Antibody Fv variants against RNA polymerase subunit omega

The target, DNA-directed RNA polymerase subunit omega from Sulfurovum sp.: MRTEQLTAKAMEKVNFDKYLLANAVGKRAEKIANGAEVLLDYDTSGMKYTDIALREIAEGKITVSLEG

The starting Fv: VH: EVQLVESGGGLVQPGGSLRLSCAASGFTFRNRWMNWVRQAPGKGLEWVGQINDKRNNYTTHYAESVKGRFTISRDDSKNSLYLQMNSLKTEDTAVYYCARLGHVRYSLDYWGQGTTVTVSS VL: DIVMTQTPLSLSVTPGQPASISCKSSQSLEDLIGISYLNWVLQKPGQSPQRLIYEASGRDSGVPDRFSGSGSGTDFTLKISRVEAEDVGVYYCMQSDELITFGQGTKLEIK

The predicted pose of the binder on its target:
Amino acid sequence: MRTEQLTAKAMEKVNFDKYLLANAVGKRAEKIANGAEVLLDYDTSGMKYTDIALREIAEGKITVSLEG
Amino acid sequence: EVQLVESGGGLVQPGGSLRLSCAASGFTFRNRWMNWVRQAPGKGLEWVGQINDKRNNYTTHYAESVKGRFTISRDDSKNSLYLQMNSLKTEDTAVYYCARLGHVRYSLDYWGQGTTVTVSS
Amino acid sequence: DIVMTQTPLSLSVTPGQPASISCKSSQSLEDLIGISYLNWVLQKPGQSPQRLIYEASGRDSGVPDRFSGSGSGTDFTLKISRVEAEDVGVYYCMQSDELITFGQGTKLEIK
């Protein structure tokens, strides 16, 4: 999946709220850094944890609440 | 609280070797990427290198100025980061800091107090 | 390699006056969701460096609101609205998008 397609898919999951997406990416990245299992089924070696989190959201592995 | 404490600095002749250590506490060290940053007397900050965590196969990256001479390693059981410095040059004289990469902001969020290396005849 | 260029390299400021520091990167530090991986780091005399600003404009905990960061892409600015004596030190911009690179530093002094 190209980066442009990745971002578009992730934005759909948050009803195009980029601040909600940034917050969700950050929260998920910290969970991964604290030992949470990566939910992607391919090699993520060398990736920023924020990039991993963005892909998880785009692929529907992580659900982001749209409520405030 | 997060703490990073560097040690192992000293006086060494050009061509010599020195091993620096950084003791970490107050966080899950094994899951963090760690960096070395140095500062020559009266000069600015210069990134030296980075080591990833076990999940990323402990991959290392180095500034061009130190490639082939410096080796970064870690021992997660001792919460310790290391810098092995070989073939030292006078321009390696600096205060050496260890610094933690925070994964949320993807930035250096905590720094140690530094240890001084002097390379001089 | 991302090159970071700071201007000015030195500032001498009367207390209570504003200060502004510019930082330019050789390539965009902005990701596709609008986050720029640009940081401002302060080293006070005799101390270790400490982060002030992350993501171009986010203030770290305990950083006074007279410090503000702005910019995106390749052009960034740190402003101090009213300089105080405790603000003396060297300010570095630092990119964290692709490994780590520092600017040259800007020495802030009180005149």

The site included the target's helical residues from Lys18 to Asn34, loop residues such as Gly35 and Thr44 to Lys48, and further helical residues including Thr3, Tyr49, Asp51 and Leu54. Antibody residues are marked VH or VL and numbered sequentially along each chain. All structures and binding effects were computed rather than measured, and may be mistaken.

1. Relative to the starting Fv, the first parent sequence, VH Y106M made the predicted interaction weaker. It replaced an aromatic ring in CDR-H3 with a flexible thioether chain. Neither Fv could be placed reliably on the target, so contacts could not explain the result.

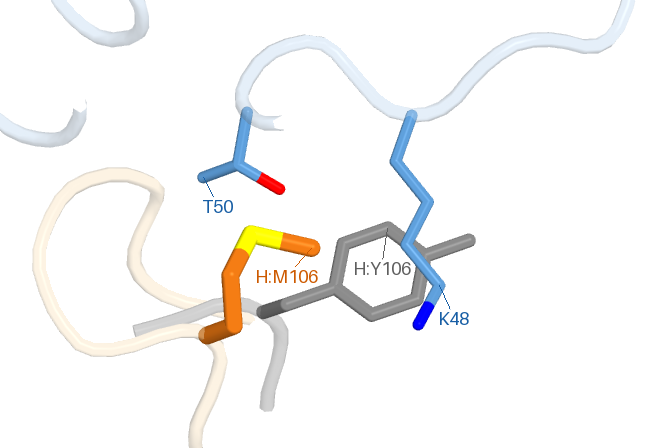
VH Y106M is shown with target Lys48 and Thr50, with the old side chain gray, the new one orange and target residues blue. Each close-up shows one of several predicted models, with close polar atoms joined by dashes; the text counts only contacts that most of the models share.

2. VL D97G was predicted to make binding weaker. Glycine removed a negative charge from CDR-L3 and allowed more backbone freedom. Either might have mattered, but this mutant also lacked a dependable pose.

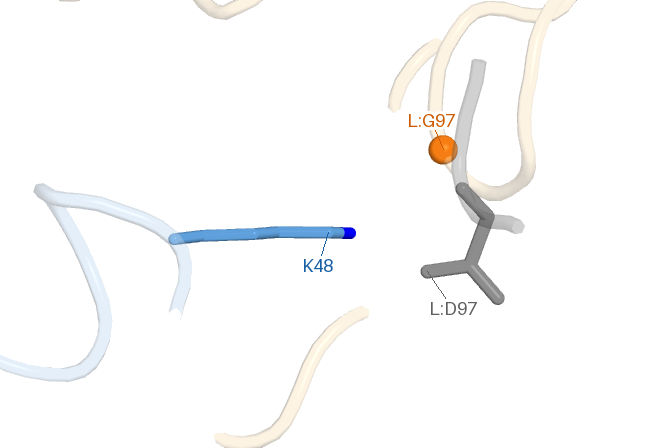
VL D97G is shown with target Lys48.

3. Per the model, VH Y106E probably impaired recognition of the target. Again no clear binding mode emerged. Since both a hydrophobic and an acidic replacement fell short, the tyrosine itself seemed useful.

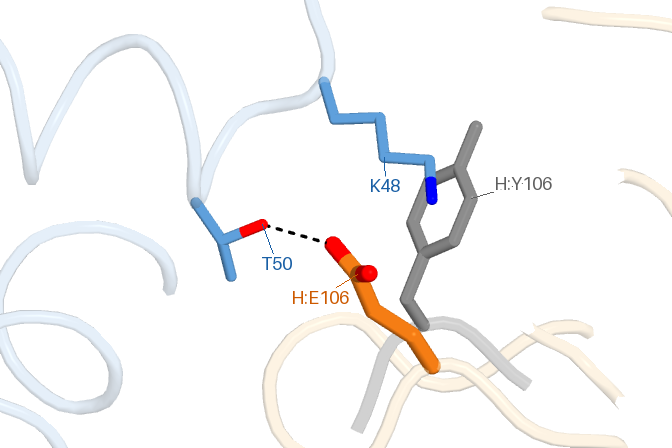
VH Y106E is shown with target Lys48 and Thr50.

4. As for VH N31D, it weakened the predicted affinity. The substitution kept the size of this CDR-H1 side chain but exchanged a hydrogen-bond donor for a negative charge. Its contacts remained uncertain, and the starting Fv stayed the parent sequence.

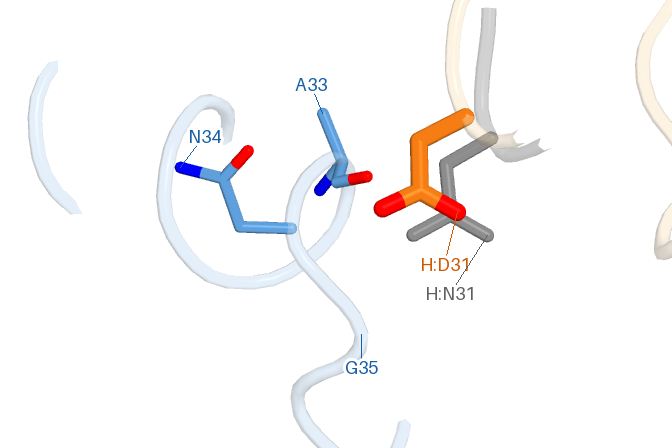
VH N31D is shown with target Ala33, Asn34 and Gly35.

5. Compared with the parent sequence, VH V104E made the modelled interaction far stronger. The Fv now took a well-defined pose, in which VH Glu104 of CDR-H3 lay against target Gly26, Lys27 and Glu30 and hydrogen-bonded to Glu30 through its own backbone. No salt bridge appeared, so shedding the branched valine may have mattered more than gaining a charge. This mutant became the parent sequence.

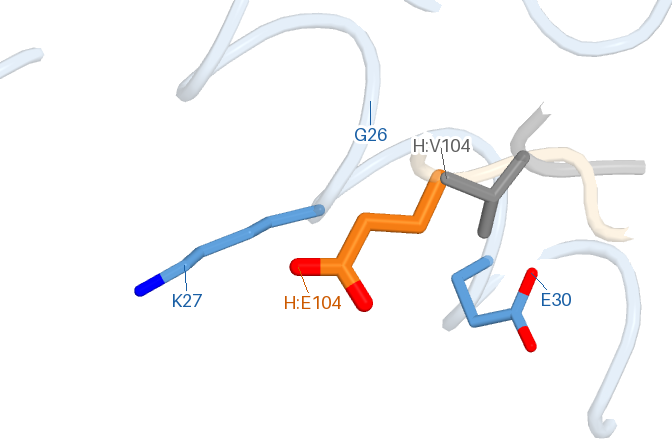
VH V104E is shown with target Gly26, Lys27 and Glu30.

6. On this prediction, VH N31L made binding far weaker. VH Asn31 had rested on target Ala33 and hydrogen-bonded to its backbone. Leucine's side chain, similar in size but nonpolar, could not supply that bond, and the mutant had no reliable pose.

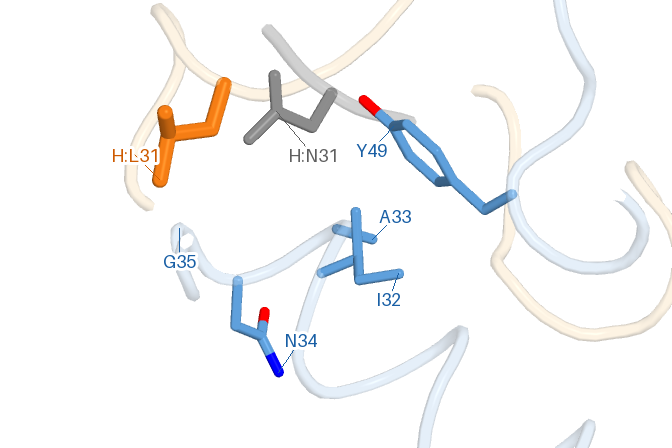
VH N31L is shown with target Ile32 to Gly35 and Tyr49.

7. According to the model, VL G34E probably impaired recognition severely. The backbone of VL Gly34, in CDR-L1, had hydrogen-bonded to target Lys18. Although glutamate could in principle pair with lysine, the placement became uncertain, suggesting that the loop needed glycine's small size or unusual backbone angles.

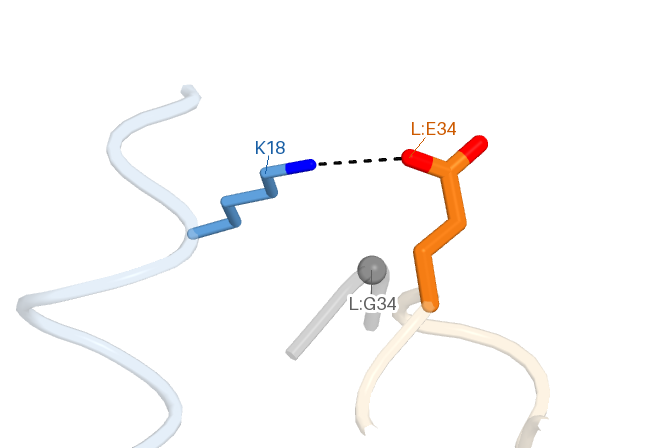
VL G34E is shown with target Lys18.

8. With VH N31S, the computed affinity fell sharply. Serine was polar but perhaps too short to reproduce asparagine's hydrogen bond and packing with target Ala33. The mutant could not be positioned with confidence.

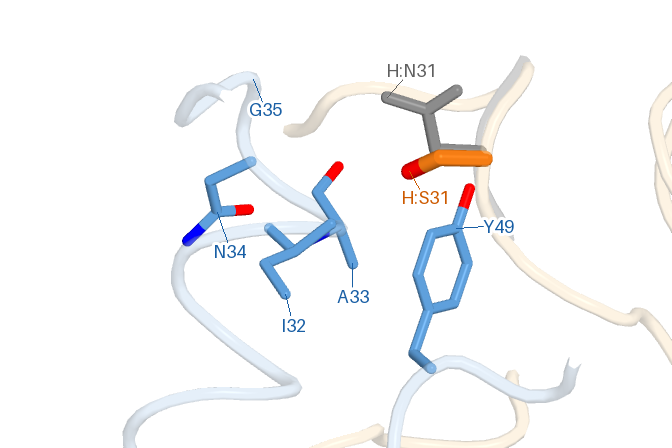
VH N31S, laid onto the parent's pose, is shown with target Ile32 to Gly35 and Tyr49.

9. Relative to the parent sequence, VH N31Y made the predicted interaction stronger. Tyrosine gave up the hydrogen bond to target Ala33 but lay across Ala33, Asn34 and Gly35. A broad ring apparently covered this helix end well enough to repay the lost bond, as leucine and serine had not. The substitution was carried forward with VH Glu104.

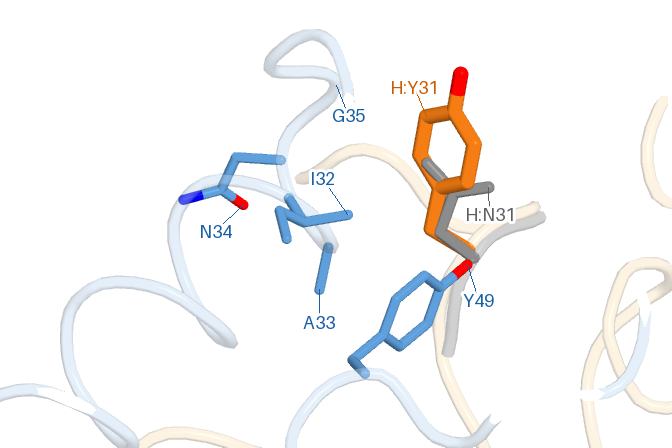
VH N31Y is shown with target Ile32 to Gly35 and Tyr49.

10. VH R55M was expected to make binding much weaker. In CDR-H2, VH Arg55 had hydrogen-bonded to target Thr44, shared a backbone-to-backbone bond with Gly46, and leaned on Tyr49 and Ile52. Methionine kept a long chain, yet no settled pose remained, which pointed to a role for arginine's charged, hydrogen-bonding tip.

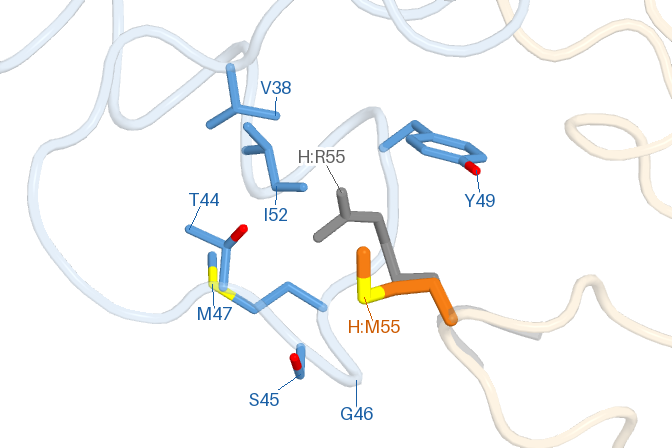
VH R55M, laid onto the parent's pose, is shown with target residues including Thr44, Gly46, Tyr49 and Ile52.

11. Per the model, VH E104A together with VL Y37R probably enhanced recognition. VH Ala104 kept only the contact with target Gly26, while VL Arg37 in CDR-L1 grazed target Thr50, where tyrosine had made no lasting contact. Elsewhere, VH Trp33 settled against target Met47 and Tyr49, and the VH Tyr31 backbone bonded to Tyr49. VH Asp53 lost its packing on that tyrosine, and VH Arg55 its bonds to target Thr44 and Gly46. Neither substitution was tested alone, so neither could take the credit. Both entered the parent sequence.

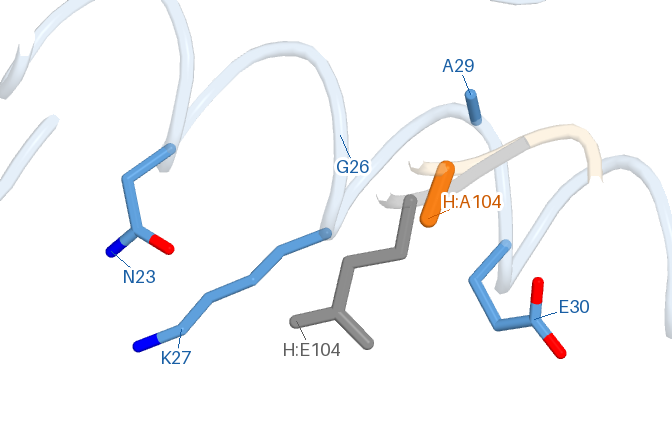
VH E104A is shown with target Asn23, Gly26, Lys27, Ala29 and Glu30.

12. As for VL I35M, it weakened the modelled affinity. Both side chains at this CDR-L1 position touched target Lys18, Tyr19 and Ala22, so local contacts did not explain the drop. Farther away, CDR-H3 gained contacts with target Glu30, but VH Trp33 left target Met47 and Tyr49, possibly a poor exchange.

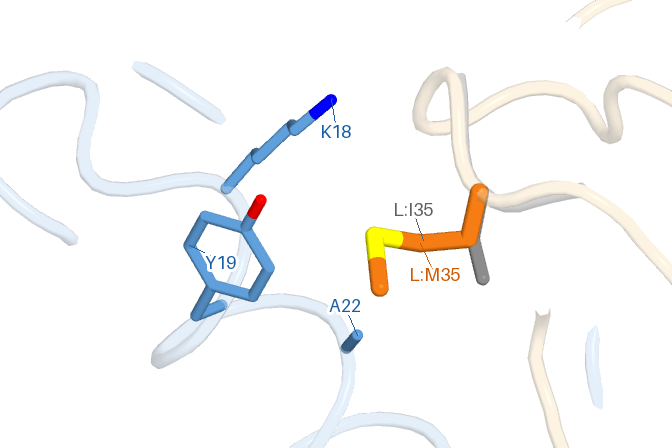
VL I35M is shown with target Lys18, Tyr19 and Ala22.

13. Against the parent sequence, VH Y31H made the computed interaction far weaker. Histidine hydrogen-bonded to the backbone of target Ile32 and Ala33, but lost the packing on Asn34 and the backbone bond to Tyr49. VH Arg55 also traded its bonds to target Ile32 and Tyr49 for one to Thr44. The new hydrogen bonds apparently could not replace the larger ring's coverage.

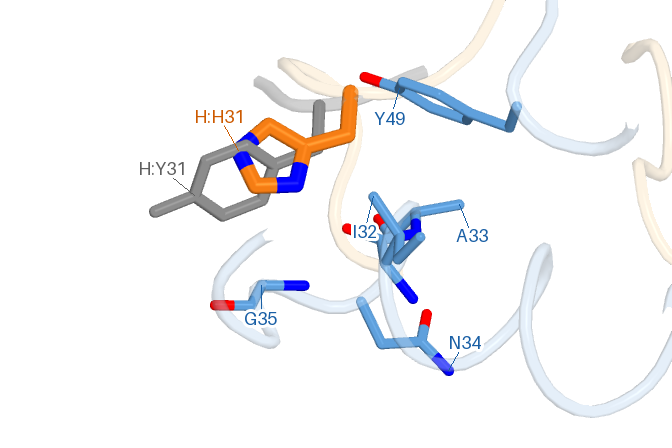
VH Y31H is shown with target Ile32 to Gly35 and Tyr49.

14. On this prediction, VH D53F with VL L32R made binding far weaker. In CDR-H2, phenylalanine replaced a hydrogen bond to target Tyr49 with packing. In CDR-L1, VL Leu32 had nestled against target Thr3, Asp51 and Leu54; arginine kept Leu54 and formed a salt bridge with Asp51, but lost Thr3. The pose shifted, VH Trp33 lost its packing, and VH Arg55 released the target Ile32 backbone. The cost could not be assigned to either substitution alone.

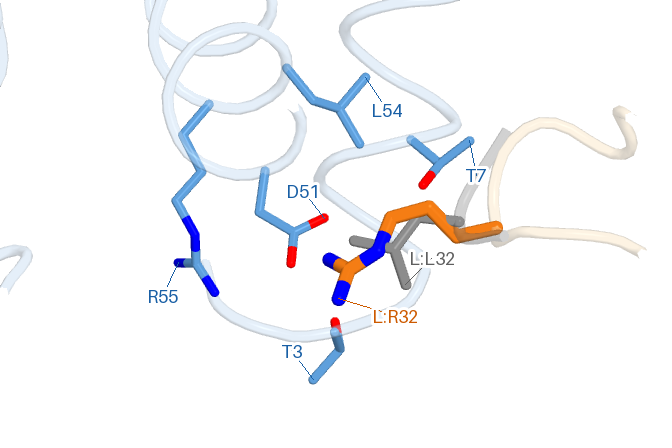
VL L32R is shown with target Thr3, Thr7, Asp51, Leu54 and Arg55.

15. In the model, VH D53M probably impaired recognition. Methionine only brushed target Tyr49, to which aspartate had hydrogen-bonded. VH Trp33 and VH Arg55 also lost hold of that tyrosine, although CDR-H2 gained bonds to target Thr44 and Ser45. The short carboxylate may have helped organize the contacts around target Tyr49.

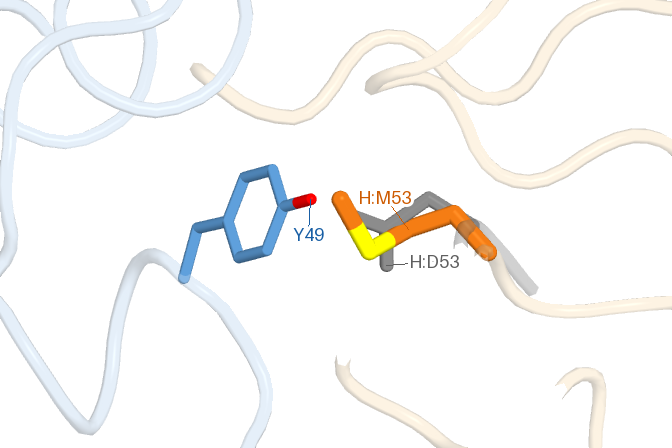
VH D53M is shown with target Tyr49.

16. With VH W33P, the predicted affinity declined. The CDR-H1 tryptophan had covered target Met47 and Tyr49, whereas proline made no persistent contact. VH Tyr31 and VH Asp53 gained packing on target Tyr49, but VH Tyr31 lost its backbone bond there. Both the missing indole and proline's constrained backbone may have contributed.

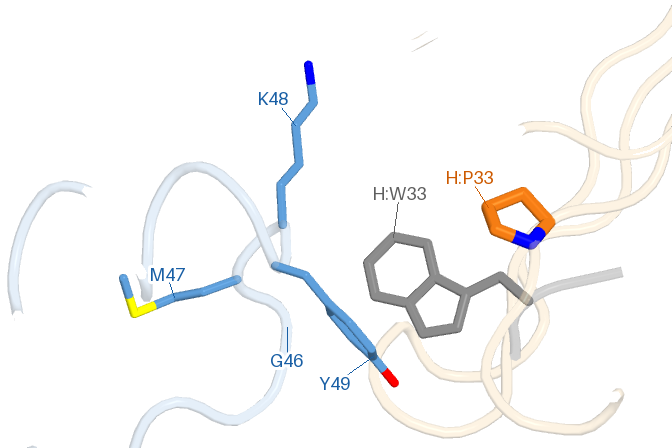
VH W33P is shown with target Gly46, Met47, Lys48 and Tyr49.

The best design was mutant 11, which differed from the start by VH N31Y, VH V104A and VL Y37R. It had a confidently modelled interface and was predicted to bind far better than the starting Fv.

Its sequence: VH: EVQLVESGGGLVQPGGSLRLSCAASGFTFRYRWMNWVRQAPGKGLEWVGQINDKRNNYTTHYAESVKGRFTISRDDSKNSLYLQMNSLKTEDTAVYYCARLGHARYSLDYWGQGTTVTVSS VL: DIVMTQTPLSLSVTPGQPASISCKSSQSLEDLIGISRLNWVLQKPGQSPQRLIYEASGRDSGVPDRFSGSGSGTDFTLKISRVEAEDVGVYYCMQSDELITFGQGTKLEIK

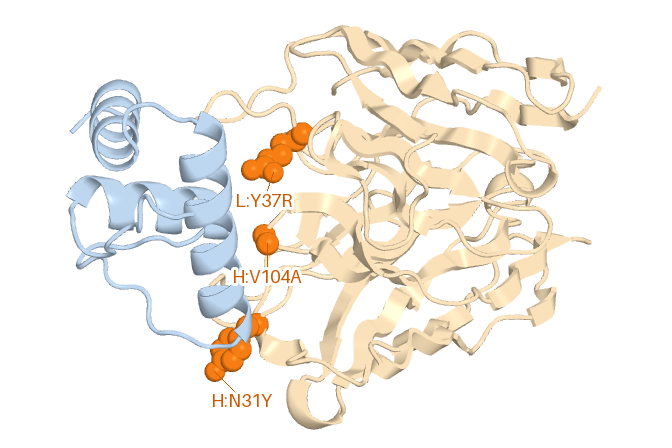
The whole final complex is shown with the target pale blue, the Fv pale orange and side chains that differ from the start as orange spheres.

Overall, the predictions favored a binder that surrounded target Tyr49 and covered the helix end at Ala33. That meant broad aromatic rings at VH Tyr31 and VH Trp33, a short hydrogen-bond acceptor at VH Asp53, and a long donor at VH Arg55. They also favored aromatic VH Tyr106 and acidic VL Asp97, which in the final complex met target Lys48 through packing and a salt bridge, respectively. Opposite target Gly26, VH position 104 did better with glutamate, or with alanine alongside VL Arg37, than with valine. In CDR-L1, aliphatic VL Leu32, Ile33 and Ile35 lay against the target's helices, while VL Gly34 supplied a backbone bond.

The predictions argued against adding a side chain at that glycine, replacing the aromatic residues, exchanging VL Ile35 for methionine, or making the charged CDR-H2 residues hydrophobic. A new hydrogen bond or salt bridge was not enough when contacts around target Tyr49 were lost at the same time.